A lone tryptophan stands at the end of a threonine-rich strand in the target, an RHS repeat domain-containing protein from Gammaproteobacteria. That strand, its neighbours and the nearby loops form the site for an 89-residue helical minibinder. Structures and binding effects alike are computed here, and only experiment could confirm them.

Target sequence: GVKRVNAVEGEALGSCPMSNSTFTYDTRGLLKTKTDNKGFVTSYAYNTRGLETSRTEASGTPQARTTTTTWHATLNLPLTVTEPGRVITYIYDAQGRQLSQTSTAL

Starting binder: NSKKEEKKLKKKIDTLADILSAIEGLQPLRKFIKKLLKKNAKEIEKKSIEEVATMLFVEYVKRKKKEPKKSNKKIIEETFEEVVKKMKQ

The two are predicted to dock like this:
Amino acid sequence: GVKRVNAVEGEALGSCPMSNSTFTYDTRGLLKTKTDNKGFVTSYAYNTRGLETSRTEASGTPQARTTTTTWHATLNLPLTVTEPGRVITYIYDAQGRQLSQTSTAL
Amino acid sequence: NSKKEEKKLKKKIDTLADILSAIEGLQPLRKFIKKLLKKNAKEIEKKSIEEVATMLFVEYVKRKKKEPKKSNKKIIEETFEEVVKKMKQ
Repeated sequence: GVKRVNAVEGEALGSCPMSNSTFTYDTRGLLKTKTDNKGFVTSYAYNTRGLETSRTEASGTPQARTTTTTWHATLNLPLTVTEPGRVITYIYDAQGRQLSQTSTAL
Repeated sequence: NSKKEEKKLKKKIDTLADILSAIEGLQPLRKFIKKLLKKNAKEIEKKSIEEVATMLFVEYVKRKKKEPKKSNKKIIEETFEEVVKKMKQ
């Protein structure tokens, strides 16, 4: 099978504090969760093309923050990125060249 | 000259229909979206493609988040109603 990084080990001892993250993966091999050394979990979701549609930081806590992305149906280009307090909108021409990027407060 | 401006508006509406139906899940609704754009052509003509698309995208994602199980056709219809109301203000 394919080797996956289930944990990222930082250098320990001496000049740097050790930093550990652990990872889980879905059946397609895409990153499903990341747990940092403080136990905070980031959760990820994807569409059928493997593009990230959701990321929730501090998942399962009152401080959870979710970012969602809607995608162009055929190009690997985002159309919106929605954060708790804003939506970032991307408009493209027929060739996929970016015409505008606008941040709108919610 | 009037025919030139009519052609510009028709092209603008076709471009907006393409932009909006490029959202995942909205491709089957392109004809319905174009119908809504045509119905509101007077308001659409007054604003840039980017401004219209941005207003519609923002309202769409707000409503989809609030009512994720509602049909996309219904959400788009309501999105247009709200955005056109704002354009008239």

The binder's third helix lies across the target's strands, while the loop after its first helix meets the target around W71. Each candidate mutates the incumbent, the best design so far, and is compared with it.

## Candidate 1: A53V

A53V, in helix 3, is predicted to strengthen binding. Like alanine, valine rests against target I91, and its extra carbons plausibly fit that nonpolar side chain more snugly. Binder E50 gains a hydrogen bond to target T102, although T54 loosens its hold on target T89 and T102, and F57 leaves target I91. This candidate becomes the incumbent.

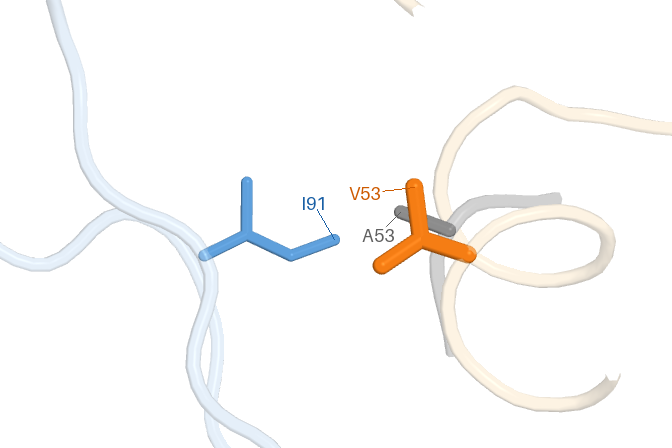
A53V beside target I91, with the old side chain gray, the new one orange and target residues blue. Each close-up shows one of several predicted models, with close polar atoms joined by dashes; some don't hold up in repeat predictions, and the text doesn't count them.

## Candidate 2: E24Y/F57L

Together, E24Y/F57L are predicted to weaken binding sharply, and no reliable complex emerges. In the incumbent, loop residue E24 hydrogen-bonds to target N47 and pairs its backbone with target W71, while F57 in helix 3 covers target L79, T80 and T89. Either mutation could be responsible, and both are dropped.

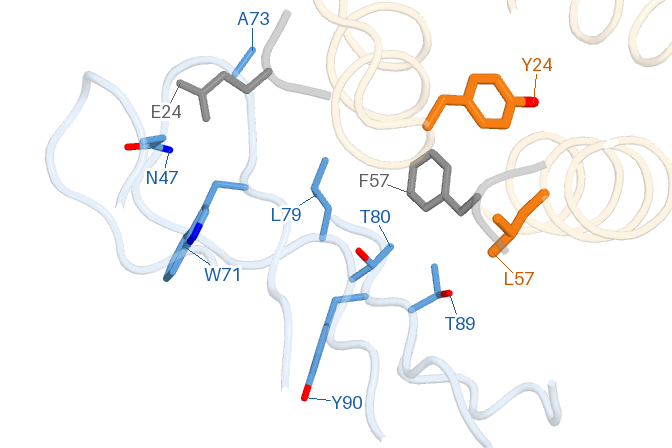
E24Y/F57L with target N47, W71, L79, T80 and T89.

## Candidate 3: V53N

V53N is expected to hurt badly, leaving the binder's placement uncertain. A polar amide is probably a poor partner for target I91, whose side chain offers no hydrogen bonds. Valine stays.

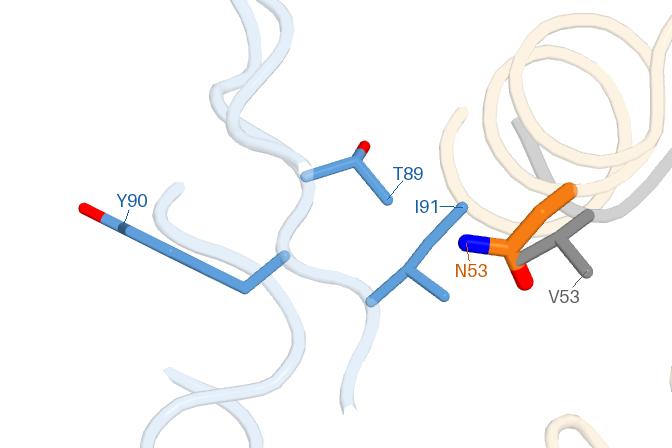
V53N near target T89, Y90 and I91.

## Candidate 4: V61T

With V61T, in helix 3, binding is predicted to diminish greatly, and the model settles on no trustworthy arrangement. Valine sits against target T80 and V87. Threonine has nearly the same shape but trades a methyl for a hydroxyl, which suggests that this spot needs a nonpolar surface. The incumbent stands.

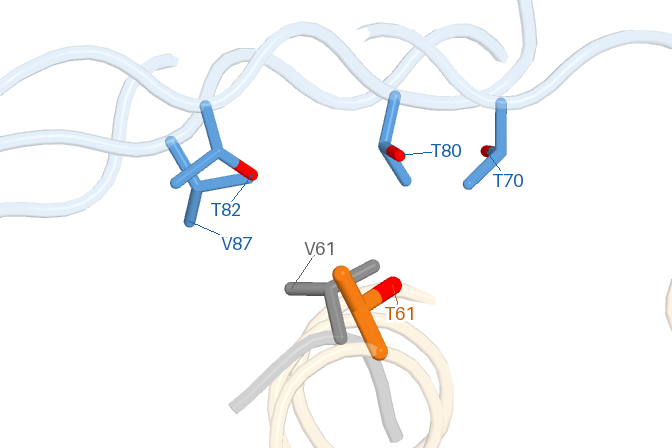
V61T among target T70, T80, T82 and V87.

## Candidate 5: F57Y

F57Y is predicted to weaken binding. Tyrosine meets the same target residues as phenylalanine, L79, T80 and T89, so the contacts do not explain the loss. Its hydroxyl may be partly buried without a partner. Phenylalanine is retained.

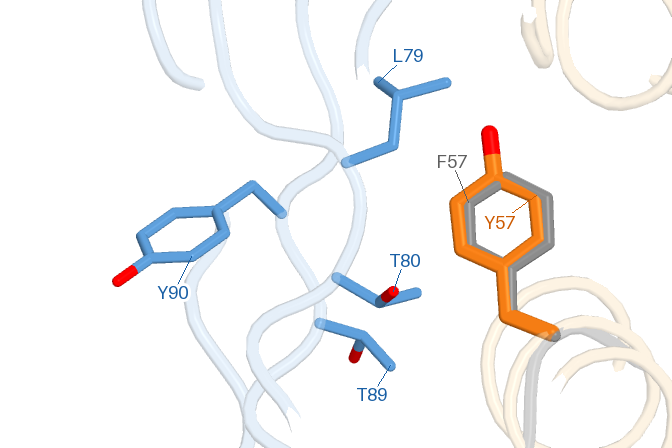
F57Y with target L79, T80, T89 and Y90.

## Candidate 6: E24N

The loop mutation E24N is expected to hurt severely, and yields no dependable binding geometry. Asparagine can form hydrogen bonds, but it is shorter than glutamate and uncharged, so it may fail to reproduce the link to target N47. It is discarded.

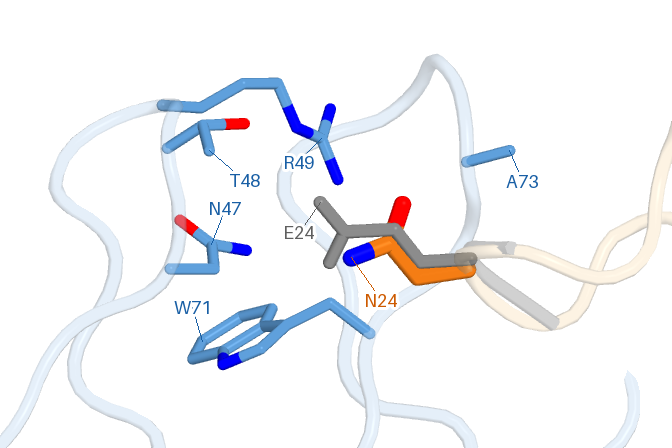
E24N, overlaid on the earlier design's pose, near target N47, R49 and W71.

## Candidate 7: E50M/V61Y

E50M/V61Y, both in helix 3, are predicted to diminish binding substantially. Methionine touches target I91 and S100 but cannot keep glutamate's hydrogen bond to target T102. The bulky tyrosine retains target T80 and trades V87 for T70.

The binder seems to shift: its I19 and A22 gain contacts, while I23 loses target L79 and E24 loses target N47. The mutations' effects cannot be separated, and neither is kept.

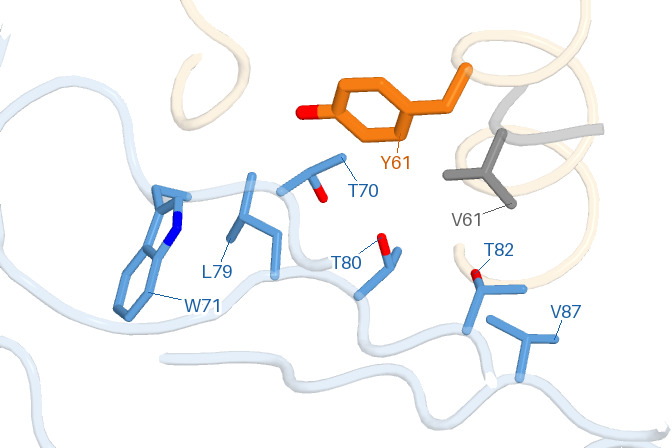
V61Y among target T70, T80, T82 and V87.

## Candidate 8: V61I

For V61I, the prediction is much weaker binding. Isoleucine keeps target V87 but meets T82 in place of T80. Taken with the threonine result, this implies that position 61 needs valine's size as well as its nonpolar character. Valine remains.

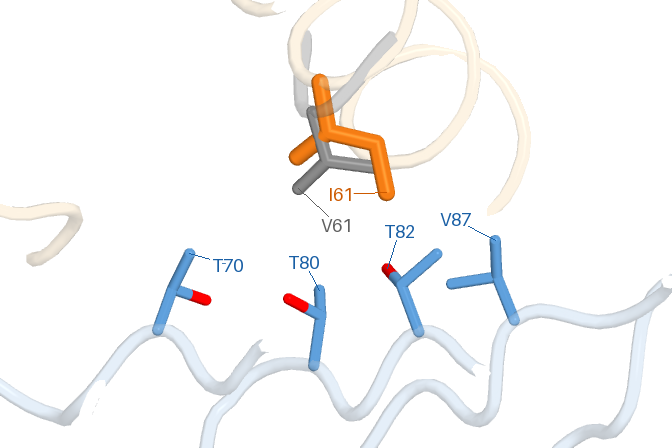
V61I with target T80, T82 and V87.

## Candidate 9: T54H

T54H, in helix 3, is predicted to weaken binding markedly. Threonine only grazes target T89, T102 and T104, whereas histidine hydrogen-bonds to T89 and T104 and presses against T89 and T102. Binder V58, however, loses target T104. The larger ring may disturb the seating of the helix at a cost that its hydrogen bonds cannot repay. The mutation is set aside.

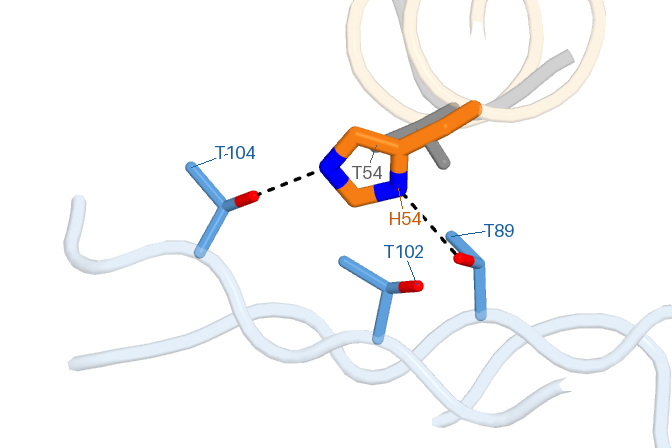
T54H facing target T89, T102 and T104.

## Candidate 10: F57L

On its own, F57L is expected to hurt greatly, with no credible bound structure. Leucine is nonpolar but probably lacks the breadth to span target L79, T80 and T89. This mutation could alone account for candidate 2, which leaves the effect of E24Y unresolved. The incumbent is unchanged.

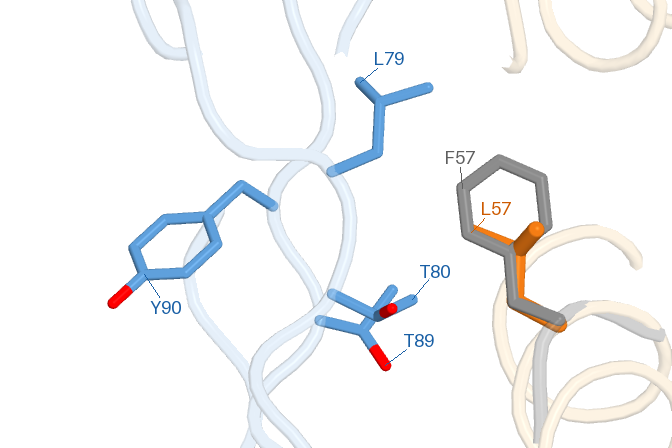
F57L beside target L79, T80 and T89.

## Candidate 11: A22M/F57R

The pair A22M/F57R is predicted to diminish binding. In helix 1, methionine preserves alanine's contact with target H72 and its backbone hydrogen bond to target A73. Arginine touches target L79 and hydrogen-bonds to the backbone of target L79 and Y90, but gives up T80 and T89. That lost packing is a plausible cause, though neither mutation is tested alone. Both are dropped.

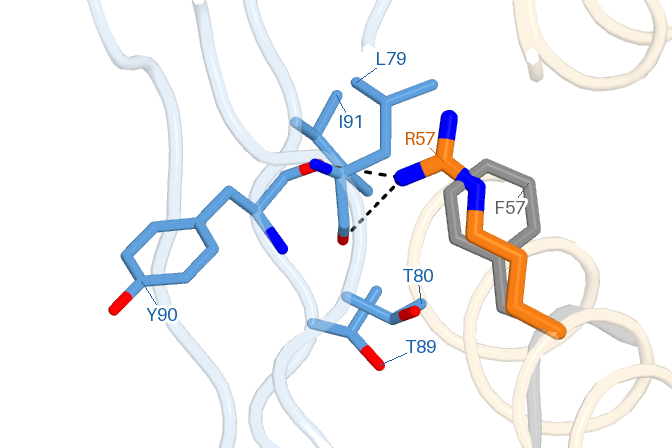
F57R with target L79, T80, T89 and Y90.

## Candidate 12: F32L/K65L

F32L/K65L are predicted to boost binding. Position 32, in helix 2, makes no lasting target contact with either side chain. In helix 3, leucine replaces an unengaged lysine and settles against target T68 and T82, whose methyl groups suit a nonpolar neighbour. This extension of the interface may explain the gain, but an indirect contribution from F32L cannot be excluded. Both mutations enter the incumbent.

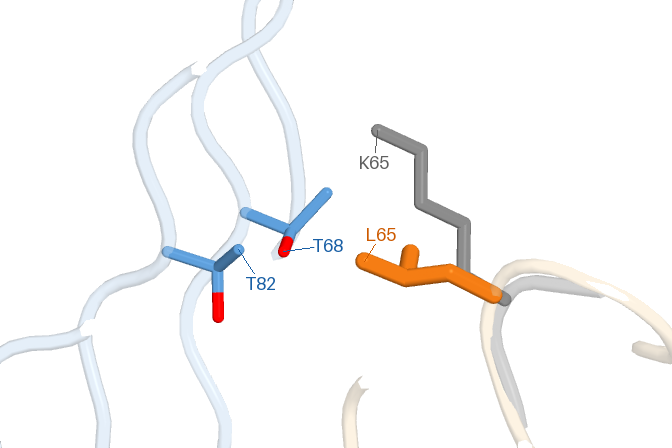
K65L beside target T68 and T82.

## Candidate 13: E24A

E24A is predicted to weaken binding drastically, and the complex can no longer be modelled with confidence. In the current incumbent, E24 forms a salt bridge with target R49 alongside its hydrogen bond to target N47. Alanine can make neither. As with asparagine, the backbone remains available to pair with target W71, so glutamate's reach and charge appear to matter. Glutamate stays.

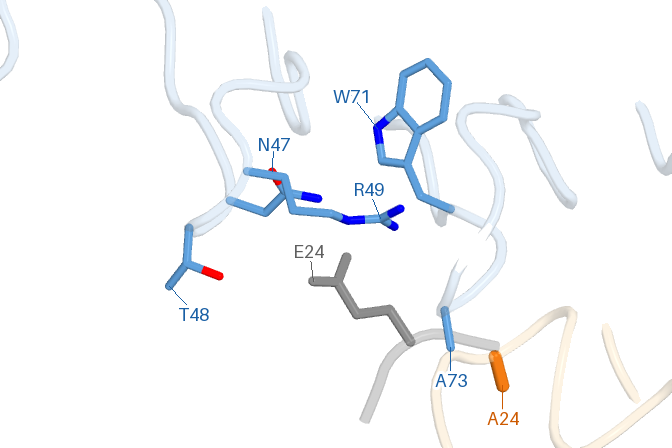
E24A, superimposed on the earlier design's pose, near target N47, R49 and W71.

## Candidate 14: Q27Y

Q27Y, in the binder's loop, is expected to hurt. Glutamine leans on target A73, while tyrosine finds no stable partner. The rigid ring may be awkward to accommodate here, though the contacts give little evidence of why. It is not adopted.

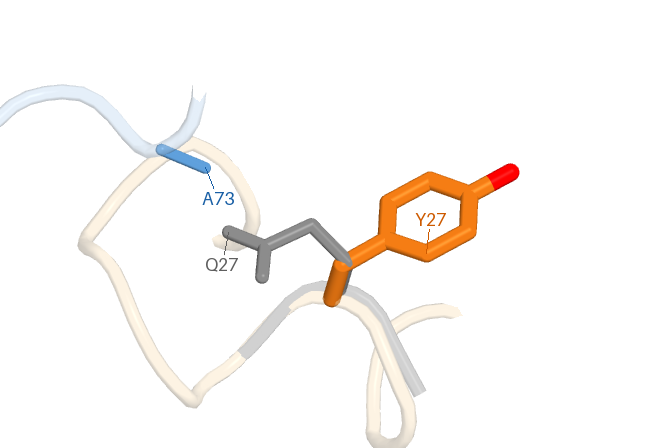
Q27Y near target A73.

## Candidate 15: I23M

In the same loop, I23M is predicted to strengthen binding. Methionine maintains isoleucine's contact with target L79 and also reaches target T70. Its longer, flexible chain probably fills the space between them better. This design is the new incumbent.

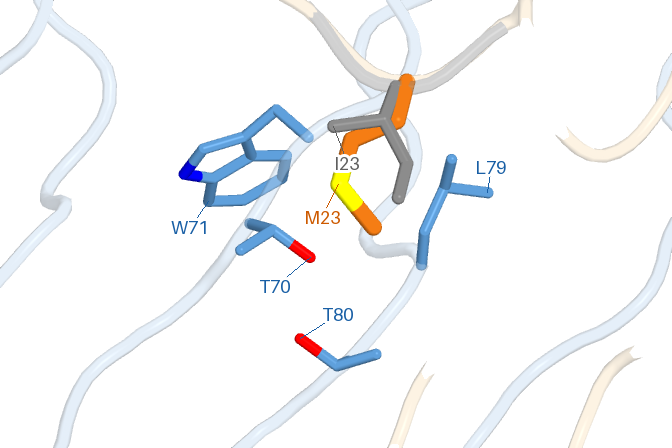
I23M with target T70, W71, L79 and T80.

## Candidate 16: T54H/F57L

Combining T54H/F57L is predicted to diminish binding steeply, as each did alone in an earlier incumbent. Histidine again hydrogen-bonds to target T89 and T104, but leucine retains only target T80, abandoning L79 and T89. Binder E50 also loses its hydrogen bond to target T102, and V61 parts from target V87. The pair is rejected.

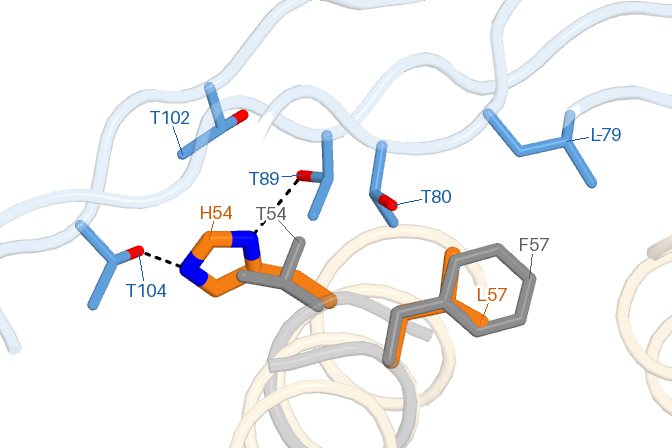
T54H/F57L with target L79, T80, T89, T102 and T104.

## Candidate 17: V58L/L65Q

V58L/L65Q, both in helix 3, are expected to hurt considerably. Where V58 lies against target V87 and T104, leucine merely brushes V87 and L106. Glutamine at 65 loses target T82 and only skims T68. Binder I19 picks up target I91, but F57, V61 and K62 lose target T89, V87 and L106, respectively. The helix appears to loosen, through either mutation or both, and neither is carried forward.

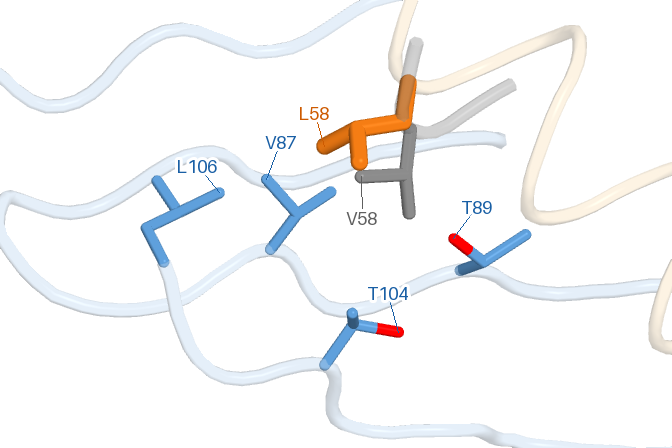
V58L near target V87, T104 and L106.

## Candidate 18: Q27L

Q27L is predicted to leave binding essentially unchanged. Leucine, like tyrosine, loses the contact with target A73, so that contact seems dispensable and is unlikely by itself to explain candidate 14. The incumbent keeps glutamine.

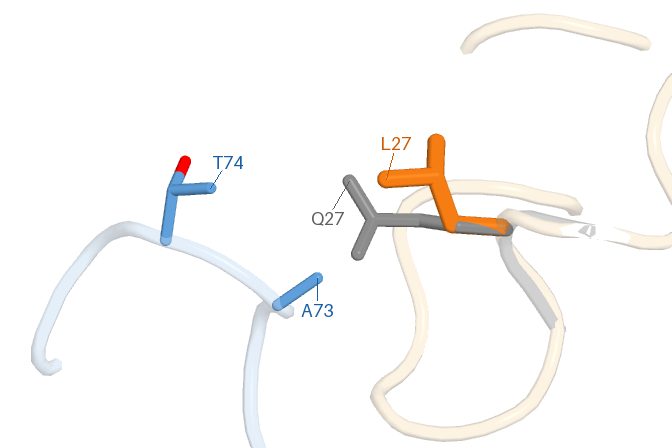
Q27L near target A73 and T74.

## What the target asks of a binder

The best design overall is candidate 15, which carries I23M/F32L/A53V/K65L. It has a confidently modelled interface and is predicted to bind far more strongly than the starting design.

Final binder: NSKKEEKKLKKKIDTLADILSAMEGLQPLRKLIKKLLKKNAKEIEKKSIEEVVTMLFVEYVKRKLKEPKKSNKKIIEETFEEVVKKMKQ

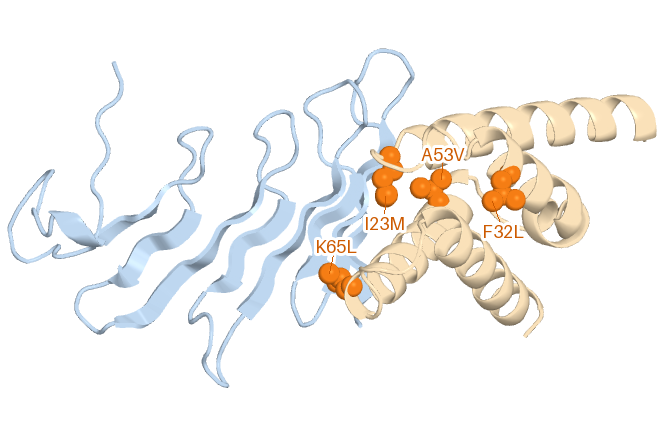
The final complex, with the target pale blue, the binder pale orange and side chains that differ from the start as orange spheres.

The predictions favor a closely fitted, mostly nonpolar face on helix 3: valine at 53 against target I91, phenylalanine at 57 across target L79, T80 and T89, and valine at 61 against target T80 and V87. Valine at 58 and leucine at 65 extend this face, and E50 adds a hydrogen bond to target T102, although these positions are tested only in pairs.

In the binder's loop, the predictions favor methionine at 23, spanning target T70 and L79, and glutamate at 24, engaging target N47 and R49. Backbone hydrogen bonds from binder residues 22 and 24 to target A73 and W71 complete this anchor. Position 27 accepts glutamine or leucine more readily than tyrosine.

The changes to avoid, on these predictions, are polar side chains at 53 and 61, extra bulk at 54 and 61, a smaller or more polar residue at 57, and loss of the carboxylate at 24. Although the target's strands are rich in hydroxyl groups, they appear to reward a snug nonpolar fit more than added hydrogen bonds.